User: The target is glycine cleavage system H protein from a Gemmatimonadales bacterium.

Target sequence: MAAISRNWSSPRGRCGAHCSPALDLDRDSAYPPTRHHTTEPALSNVPDDLVYTKEHEYVARTNDPAVVRIGITDYAQGELGDVVFVNLPKAGDKVEGHQSFGTIEAVKAVSELYAPLAGEVVEANSALETDPAVVNRDPYGAGWMIDLRIGNQAELEALLAPSAYRAHIGE

Starting minibinder: SPSPAERRRRQREKRRIIRRLRRKYQRFYRRFERLMRKLYPGPGDDEKFEEAMEKMDDLMDRSFEEEALEEFAAIP

Predicted structure:
Amino acid sequence: MAAISRNWSSPRGRCGAHCSPALDLDRDSAYPPTRHHTTEPALSNVPDDLVYTKEHEYVARTNDPAVVRIGITDYAQGELGDVVFVNLPKAGDKVEGHQSFGTIEAVKAVSELYAPLAGEVVEANSALETDPAVVNRDPYGAGWMIDLRIGNQAELEALLAPSAYRAHIGE
Amino acid sequence: SPSPAERRRRQREKRRIIRRLRRKYQRFYRRFERLMRKLYPGPGDDEKFEEAMEKMDDLMDRSFEEEALEEFAAIP
């Protein structure tokens, strides 16, 4: 999932007297010191048996070693707020690693969803068409997004372990 | 509990609400930004411009969420 952007400020340039292309490095409100989260007792759930990306996708193994399940983390769903729409690829679609595989629209943000690994989509969760809020309620279970057939399972070892992901989100 | 058709109808309406509110807030944000550029036009005004934009971002964030949840609750 891309960096979470606000609903209105995606094209915002920061400009004093003179607009500059370099202003886009500016103070987006997604920075951790915002009042959205505290570091005390409001920790998100980070299962110990998954691996993660810095873009807040998780990767779960399945009973088929060539197929992994992908969704967004508990942290990410909290940052997005109530999910109202998810656009997912179809079975048979191919994705490249770090390529967007879909989009998610929520009350607090709109974001791209990024593939952790290259592969072919085996299945997308059709329940999200009628009940996208299940991403909020059960991100690691019923709120899954795609199953992906991967060609190189060793690439999973490059993804973030749970403790590294907790450190990444400041928990 | 609501039927599958009712859930689909409510989800379509929620998406319409969010998209309409997003356009409304984007228009307001762009107008506000133009005004702040007029108020803080010099190189020495950049910190004041950025502070104003950050404060408006924070206010609009809460306002957008509150307005969206109110409209969601009003869906028949």

Expert: All structures and binding outcomes here are computed predictions, not assay measurements.

User: What does Met60→Val do to the binder?

Expert: Met60, in helix 2, rests against the target's Trp8. The mutation is predicted to diminish binding, so the starting design remains the reference, the best so far. The variant cannot be placed reliably on the target, leaving the cause uncertain.

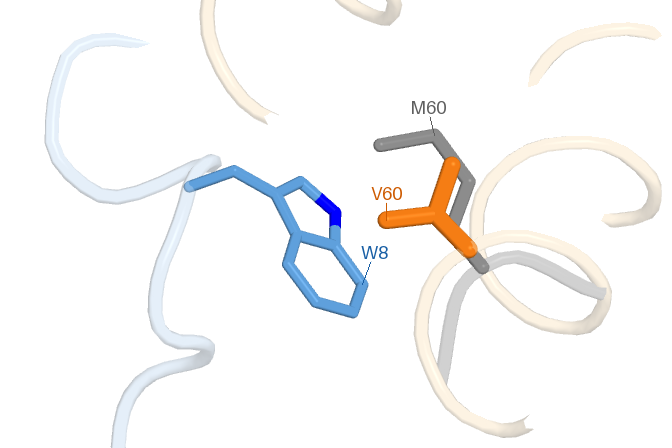
Met60→Val overlaid on the earlier pose near target Trp8, with the old side chain gray, the new one orange and target residues blue. Dashes in these pictures mark polar contacts in a single prediction; the discussion ignores those that don't recur across predictions.

User: What about Leu69→Ala?

Expert: Leu69, in helix 2, only grazes the target's Asp82. This step is a predicted gain and becomes the reference. Ala69 has no stable contact, but the binder shifts, its Asp61 hydrogen-bonding to target Trp8 and its Phe64 meeting target Val107. Trimming a greasy side chain beside an acid may let the helix settle better.

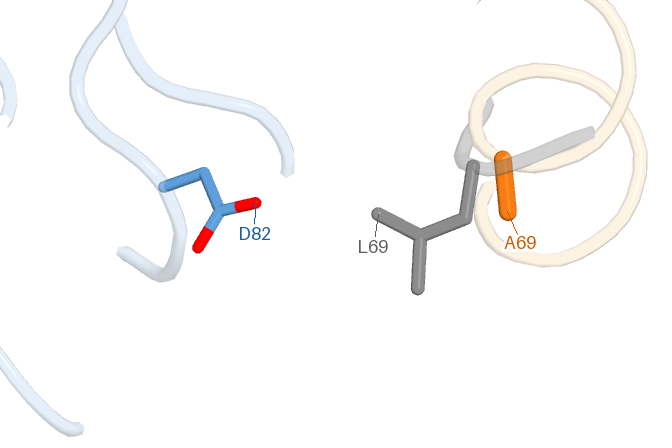
Leu69→Ala beside target Asp82.

User: And Arg22→His?

Expert: Arg22, in helix 1, now leans on the target's Val110. The variant is inferior by the score and is dropped. His22 meets target Trp8 instead, while the binder's Asp57 and Asp61 lose their hydrogen bonds to that tryptophan, which may account for the cost.

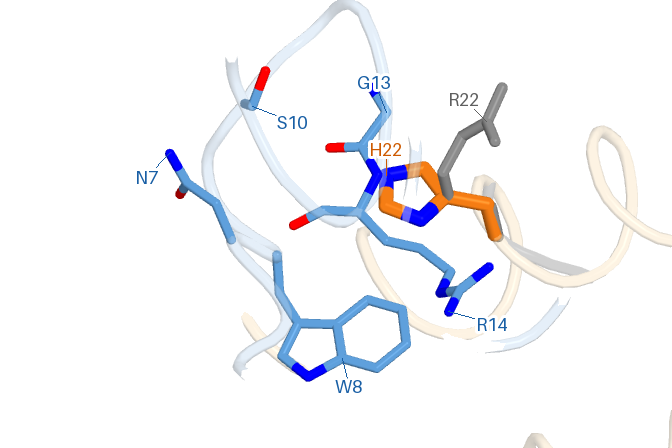
Arg22→His, with the old binder overlaid on the new pose, near target Asn7, Trp8 and Arg14.

User: How does Ile18→Val/Phe64→Leu fare?

Expert: Ile18 in helix 1 touches target Val84 and Val107; Phe64 in helix 2 touches target Trp8 and Val107. The pair is predicted to boost binding greatly and is carried forward. Both smaller residues keep those partners. The binder's Gln11 and Arg22 gain hydrogen bonds to the target backbone at Val84 and Lys108, respectively, and Arg22 reaches target Ala109, though Asp61 loses its bond to target Trp8. Less bulk may allow a closer fit, but this step cannot apportion the credit.

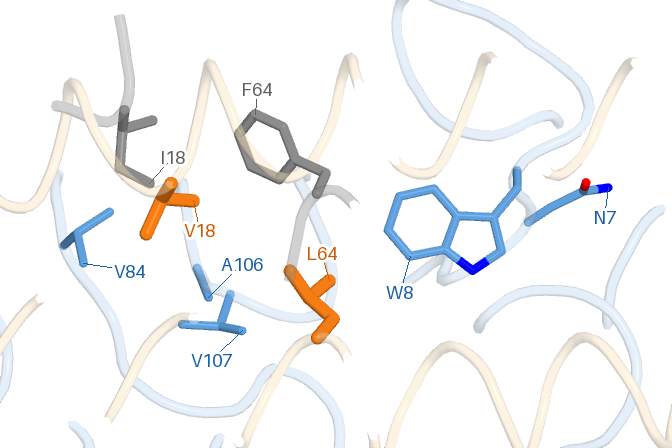
Ile18→Val/Phe64→Leu among target Trp8, Val84 and Val107.

User: What happens with Arg15→Trp/Phe72→Tyr?

Expert: Arg15 in helix 1 lies against target Phe85 and forms a salt bridge with target Glu105. Phe72 in helix 2 covers target Val84 and Val107. The result is a large predicted loss, so the reference stands. Trp15 keeps both partners, but a hydrogen bond replaces the salt bridge, and Tyr72 merely brushes the valines and target Asp82. The binder also loses Asp61's bridge to target Arg6 and Ala68's contact with target Val107. Lost charge pairing and looser hydrophobic packing could both contribute.

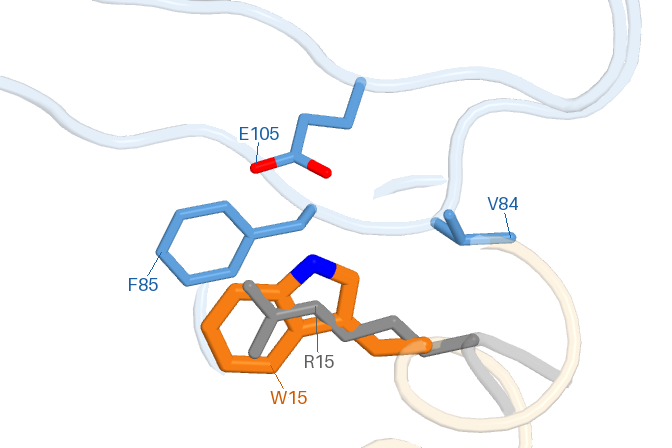
Arg15→Trp near target Val84, Phe85 and Glu105.

User: And Arg19→His/Arg62→Leu?

Expert: Arg19 in helix 1 also pairs with target Glu105, while Arg62 in helix 2 has no regular partner. Predicted binding is about unchanged, and neither mutation is kept. His19 hydrogen-bonds to Glu105, perhaps standing in for the salt bridge, and Leu62 remains unengaged. The binder's Asp61 loses its bridge to target Arg6.

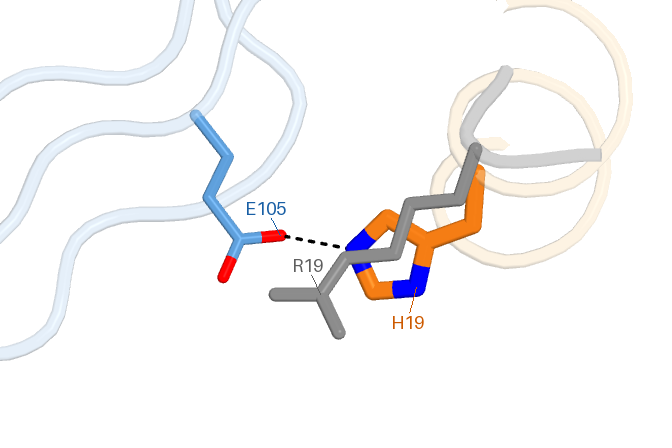
Arg19→His beside target Glu105.

User: What does Asp61→Glu do?

Expert: Asp61 in helix 2 forms that bridge to target Arg6. The variant is about level by the score, so the reference stays. Glu61 lies against target Lys108 instead, suggesting that an acid here can trade one basic neighbor for another.

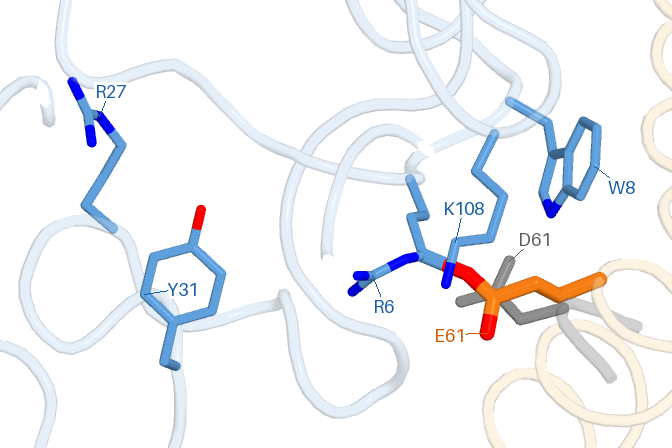
Asp61→Glu near target Arg6, Trp8 and Lys108.

User: And Asp61→Glu/Leu64→Phe?

Expert: Asp61 pairs with target Arg6, and Leu64 sits against target Trp8 and Val107. This combination is expected to hurt greatly and is discarded. Glu61 keeps the bridge and adds contacts with target Trp8 and Tyr31, while Phe64 retains leucine's partners. However, binder Arg22 lets go of target Lys108 and Ala109, and binder Ala68 leaves target Val107. Since Glu61 alone is neutral, phenylalanine is the likely culprit, at least in this pairing, perhaps because its bulk displaces the binder.

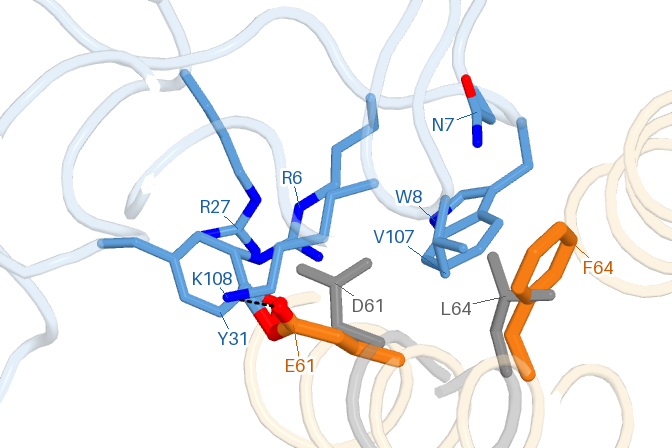
Asp61→Glu/Leu64→Phe among target Arg6, Trp8, Tyr31 and Val107.

User: How about Arg19→Lys/Glu54→Tyr?

Expert: Arg19 bridges to target Glu105; Glu54 in helix 2 makes no lasting contact. Little change in binding is predicted, and the reference holds. Lys19 hardly reaches Glu105, while Tyr54 settles against target Pro21 and Leu23. The effects may cancel, or both may be small.

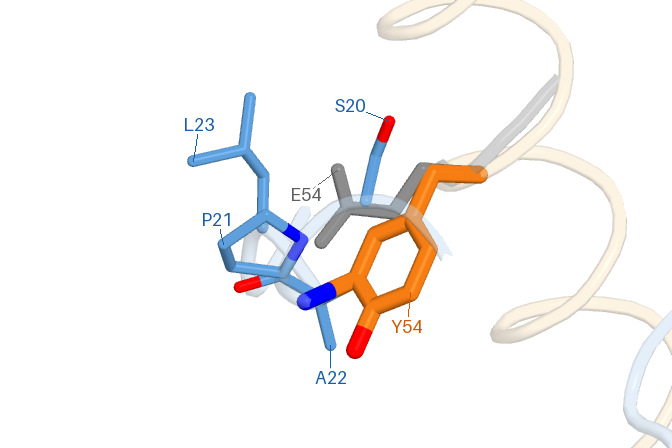
Glu54→Tyr, with the old binder overlaid on the new pose, near target Pro21 and Leu23.

User: What comes of Arg15→Tyr?

Expert: Arg15 engages target Phe85 and Glu105. Its replacement is far inferior by the score, so arginine stays. Like tryptophan, tyrosine touches both and hydrogen-bonds to Glu105 without supplying a charge. Binder Arg22 turns toward target Glu105 and the Ala106 backbone, abandoning target Val107, Lys108 and Ala109. Both aromatic variants suggest that arginine's charge and flexible reach matter here.

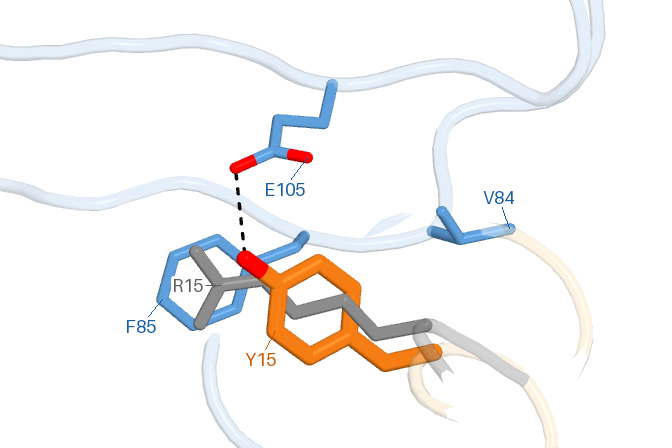
Arg15→Tyr near target Val84, Phe85 and Glu105.

User: And Tyr29→Phe?

Expert: Tyr29 in helix 1 contacts target Trp8 and Ser9. Removing its hydroxyl is expected neither to help nor to hurt, and the mutation is not kept. Phe29 retains only Trp8, which binder Asp57 now also touches, so the hydroxyl seems dispensable.

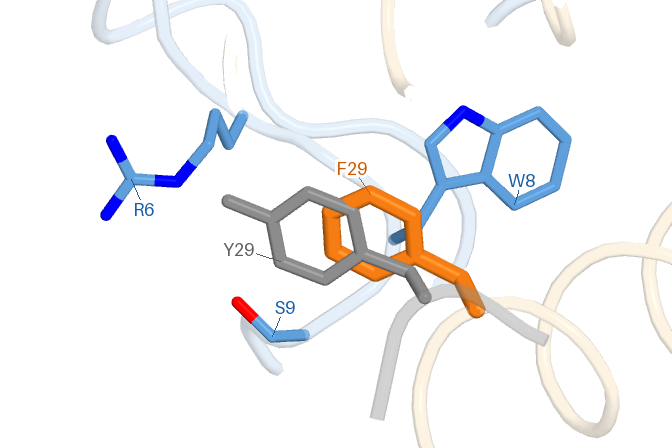
Tyr29→Phe beside target Arg6, Trp8 and Ser9.

User: What about Arg30→Lys/Arg62→Tyr?

Expert: Neither Arg30 in helix 1 nor Arg62 in helix 2 touches the target consistently. There is no clear predicted gain or loss, leaving the reference in place. The replacements are equally unengaged, which probably explains it.

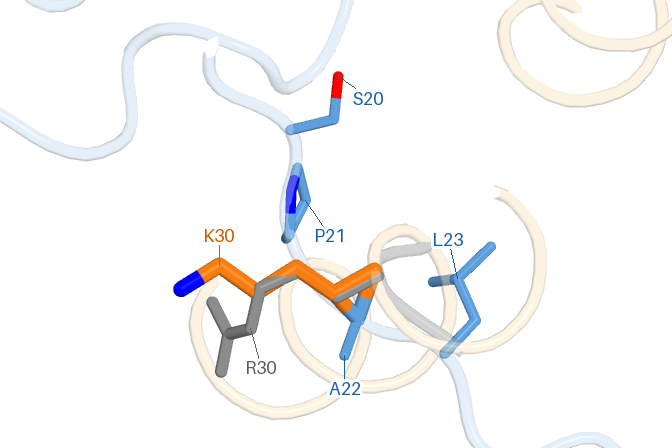
Arg30→Lys, with the old binder overlaid on the new pose, near target Pro21 and Leu23.

User: How does Arg22→His/Tyr25→His fare?

Expert: Arg22 now touches target Trp8 and Ala109 and hydrogen-bonds to the target backbone at Val107 and Lys108. Tyr25, also in helix 1, rests on Trp8. This step is superior by the score and becomes the reference. His22 bonds to the backbone of target Ala106 and Val107, while His25 has no stable partner. Binder Asp61 gains target Lys108, though binder Gln26 and Leu64 leave target Trp8 and Val107, respectively. His22 alone is a predicted loss in the earlier design, so its value apparently depends on His25, the intervening Val18 and Leu64, or both.

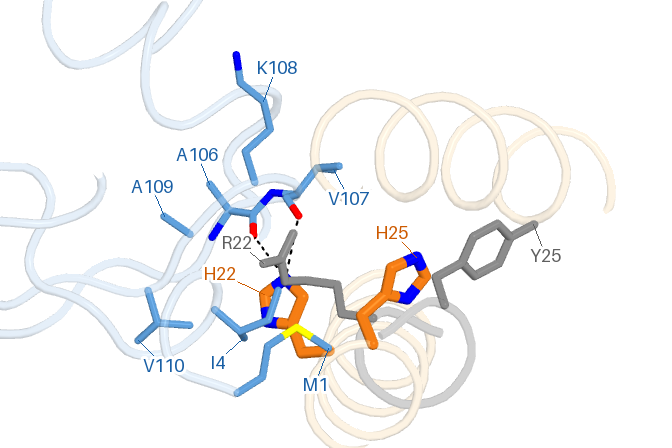
Arg22→His/Tyr25→His near target Ala106, Val107, Lys108 and Ala109.

User: And Arg19→Ile/Glu54→Lys?

Expert: Arg19 still pairs with target Glu105, and Glu54 has no steady partner. The pair is predicted to diminish binding and is dropped. Ile19 only skims Glu105, and Lys54 finds no lasting contact. Unlike histidine or lysine, isoleucine offers that acid nothing polar, a plausible cause, although the charge reversal at 54 may also matter.

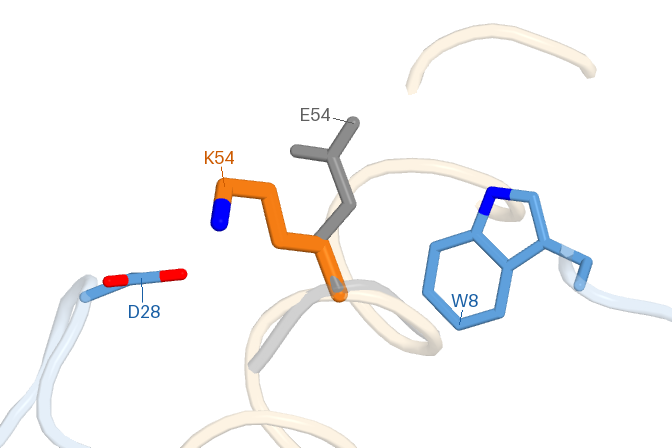
Glu54→Lys, with the old binder overlaid on the new pose, near target Trp8 and Asp28.

User: What does Arg30→Asn do?

Expert: Arg30 still lacks a regular target contact. Predicted binding stays about the same, as does the reference. Asn30 is likewise free, suggesting that this position contributes little.

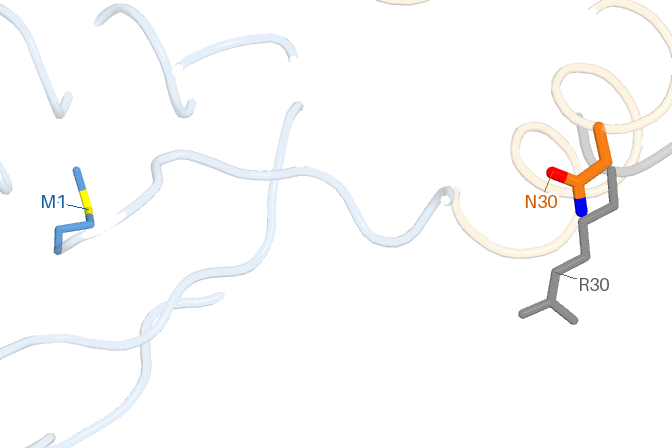
Arg30→Asn with target Met1.

User: Which design is best overall?

Expert: The one carrying Ile18→Val/Arg22→His/Tyr25→His/Phe64→Leu/Leu69→Ala, which shows a large predicted gain over the start and a confidently modelled interface.

Its sequence: SPSPAERRRRQREKRRIVRRLHRKHQRFYRRFERLMRKLYPGPGDDEKFEEAMEKMDDLMDRSLEEEAAEEFAAIP

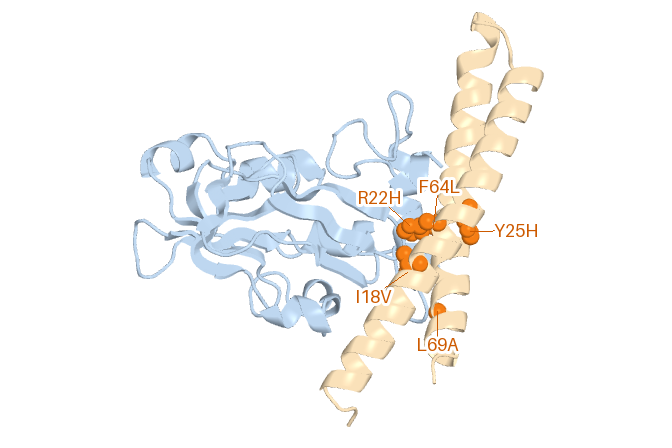
The final complex, with the target pale blue, the binder pale orange and side chains that differ from the start as orange spheres.

User: What does this target want from a binder?

Expert: The predictions favor hydrophobic cover for target Val84 and Val107, supplied by binder Val18, Ala68 and Phe72. Binder Gln11 and His22 add hydrogen bonds to the nearby target backbone, with histidine favored only in the later design alongside His25. Around this patch, charges are complementary: binder Arg15 and Arg19 meet target Glu105, while binder Asp57, Asp61 and Glu65 pair with target Arg6, Arg14 and Lys108, respectively.

They also favor modest bulk, namely Val18 with Leu64, and Ala69. Binder positions 29, 30 and 62 tolerate the replacements tried, and 19 appears to accept histidine or lysine. They disfavor aromatics at 15, valine at 60 and probably phenylalanine at 64. Tyrosine at 72 and isoleucine at 19 also deserve caution, though each appears only alongside another mutation.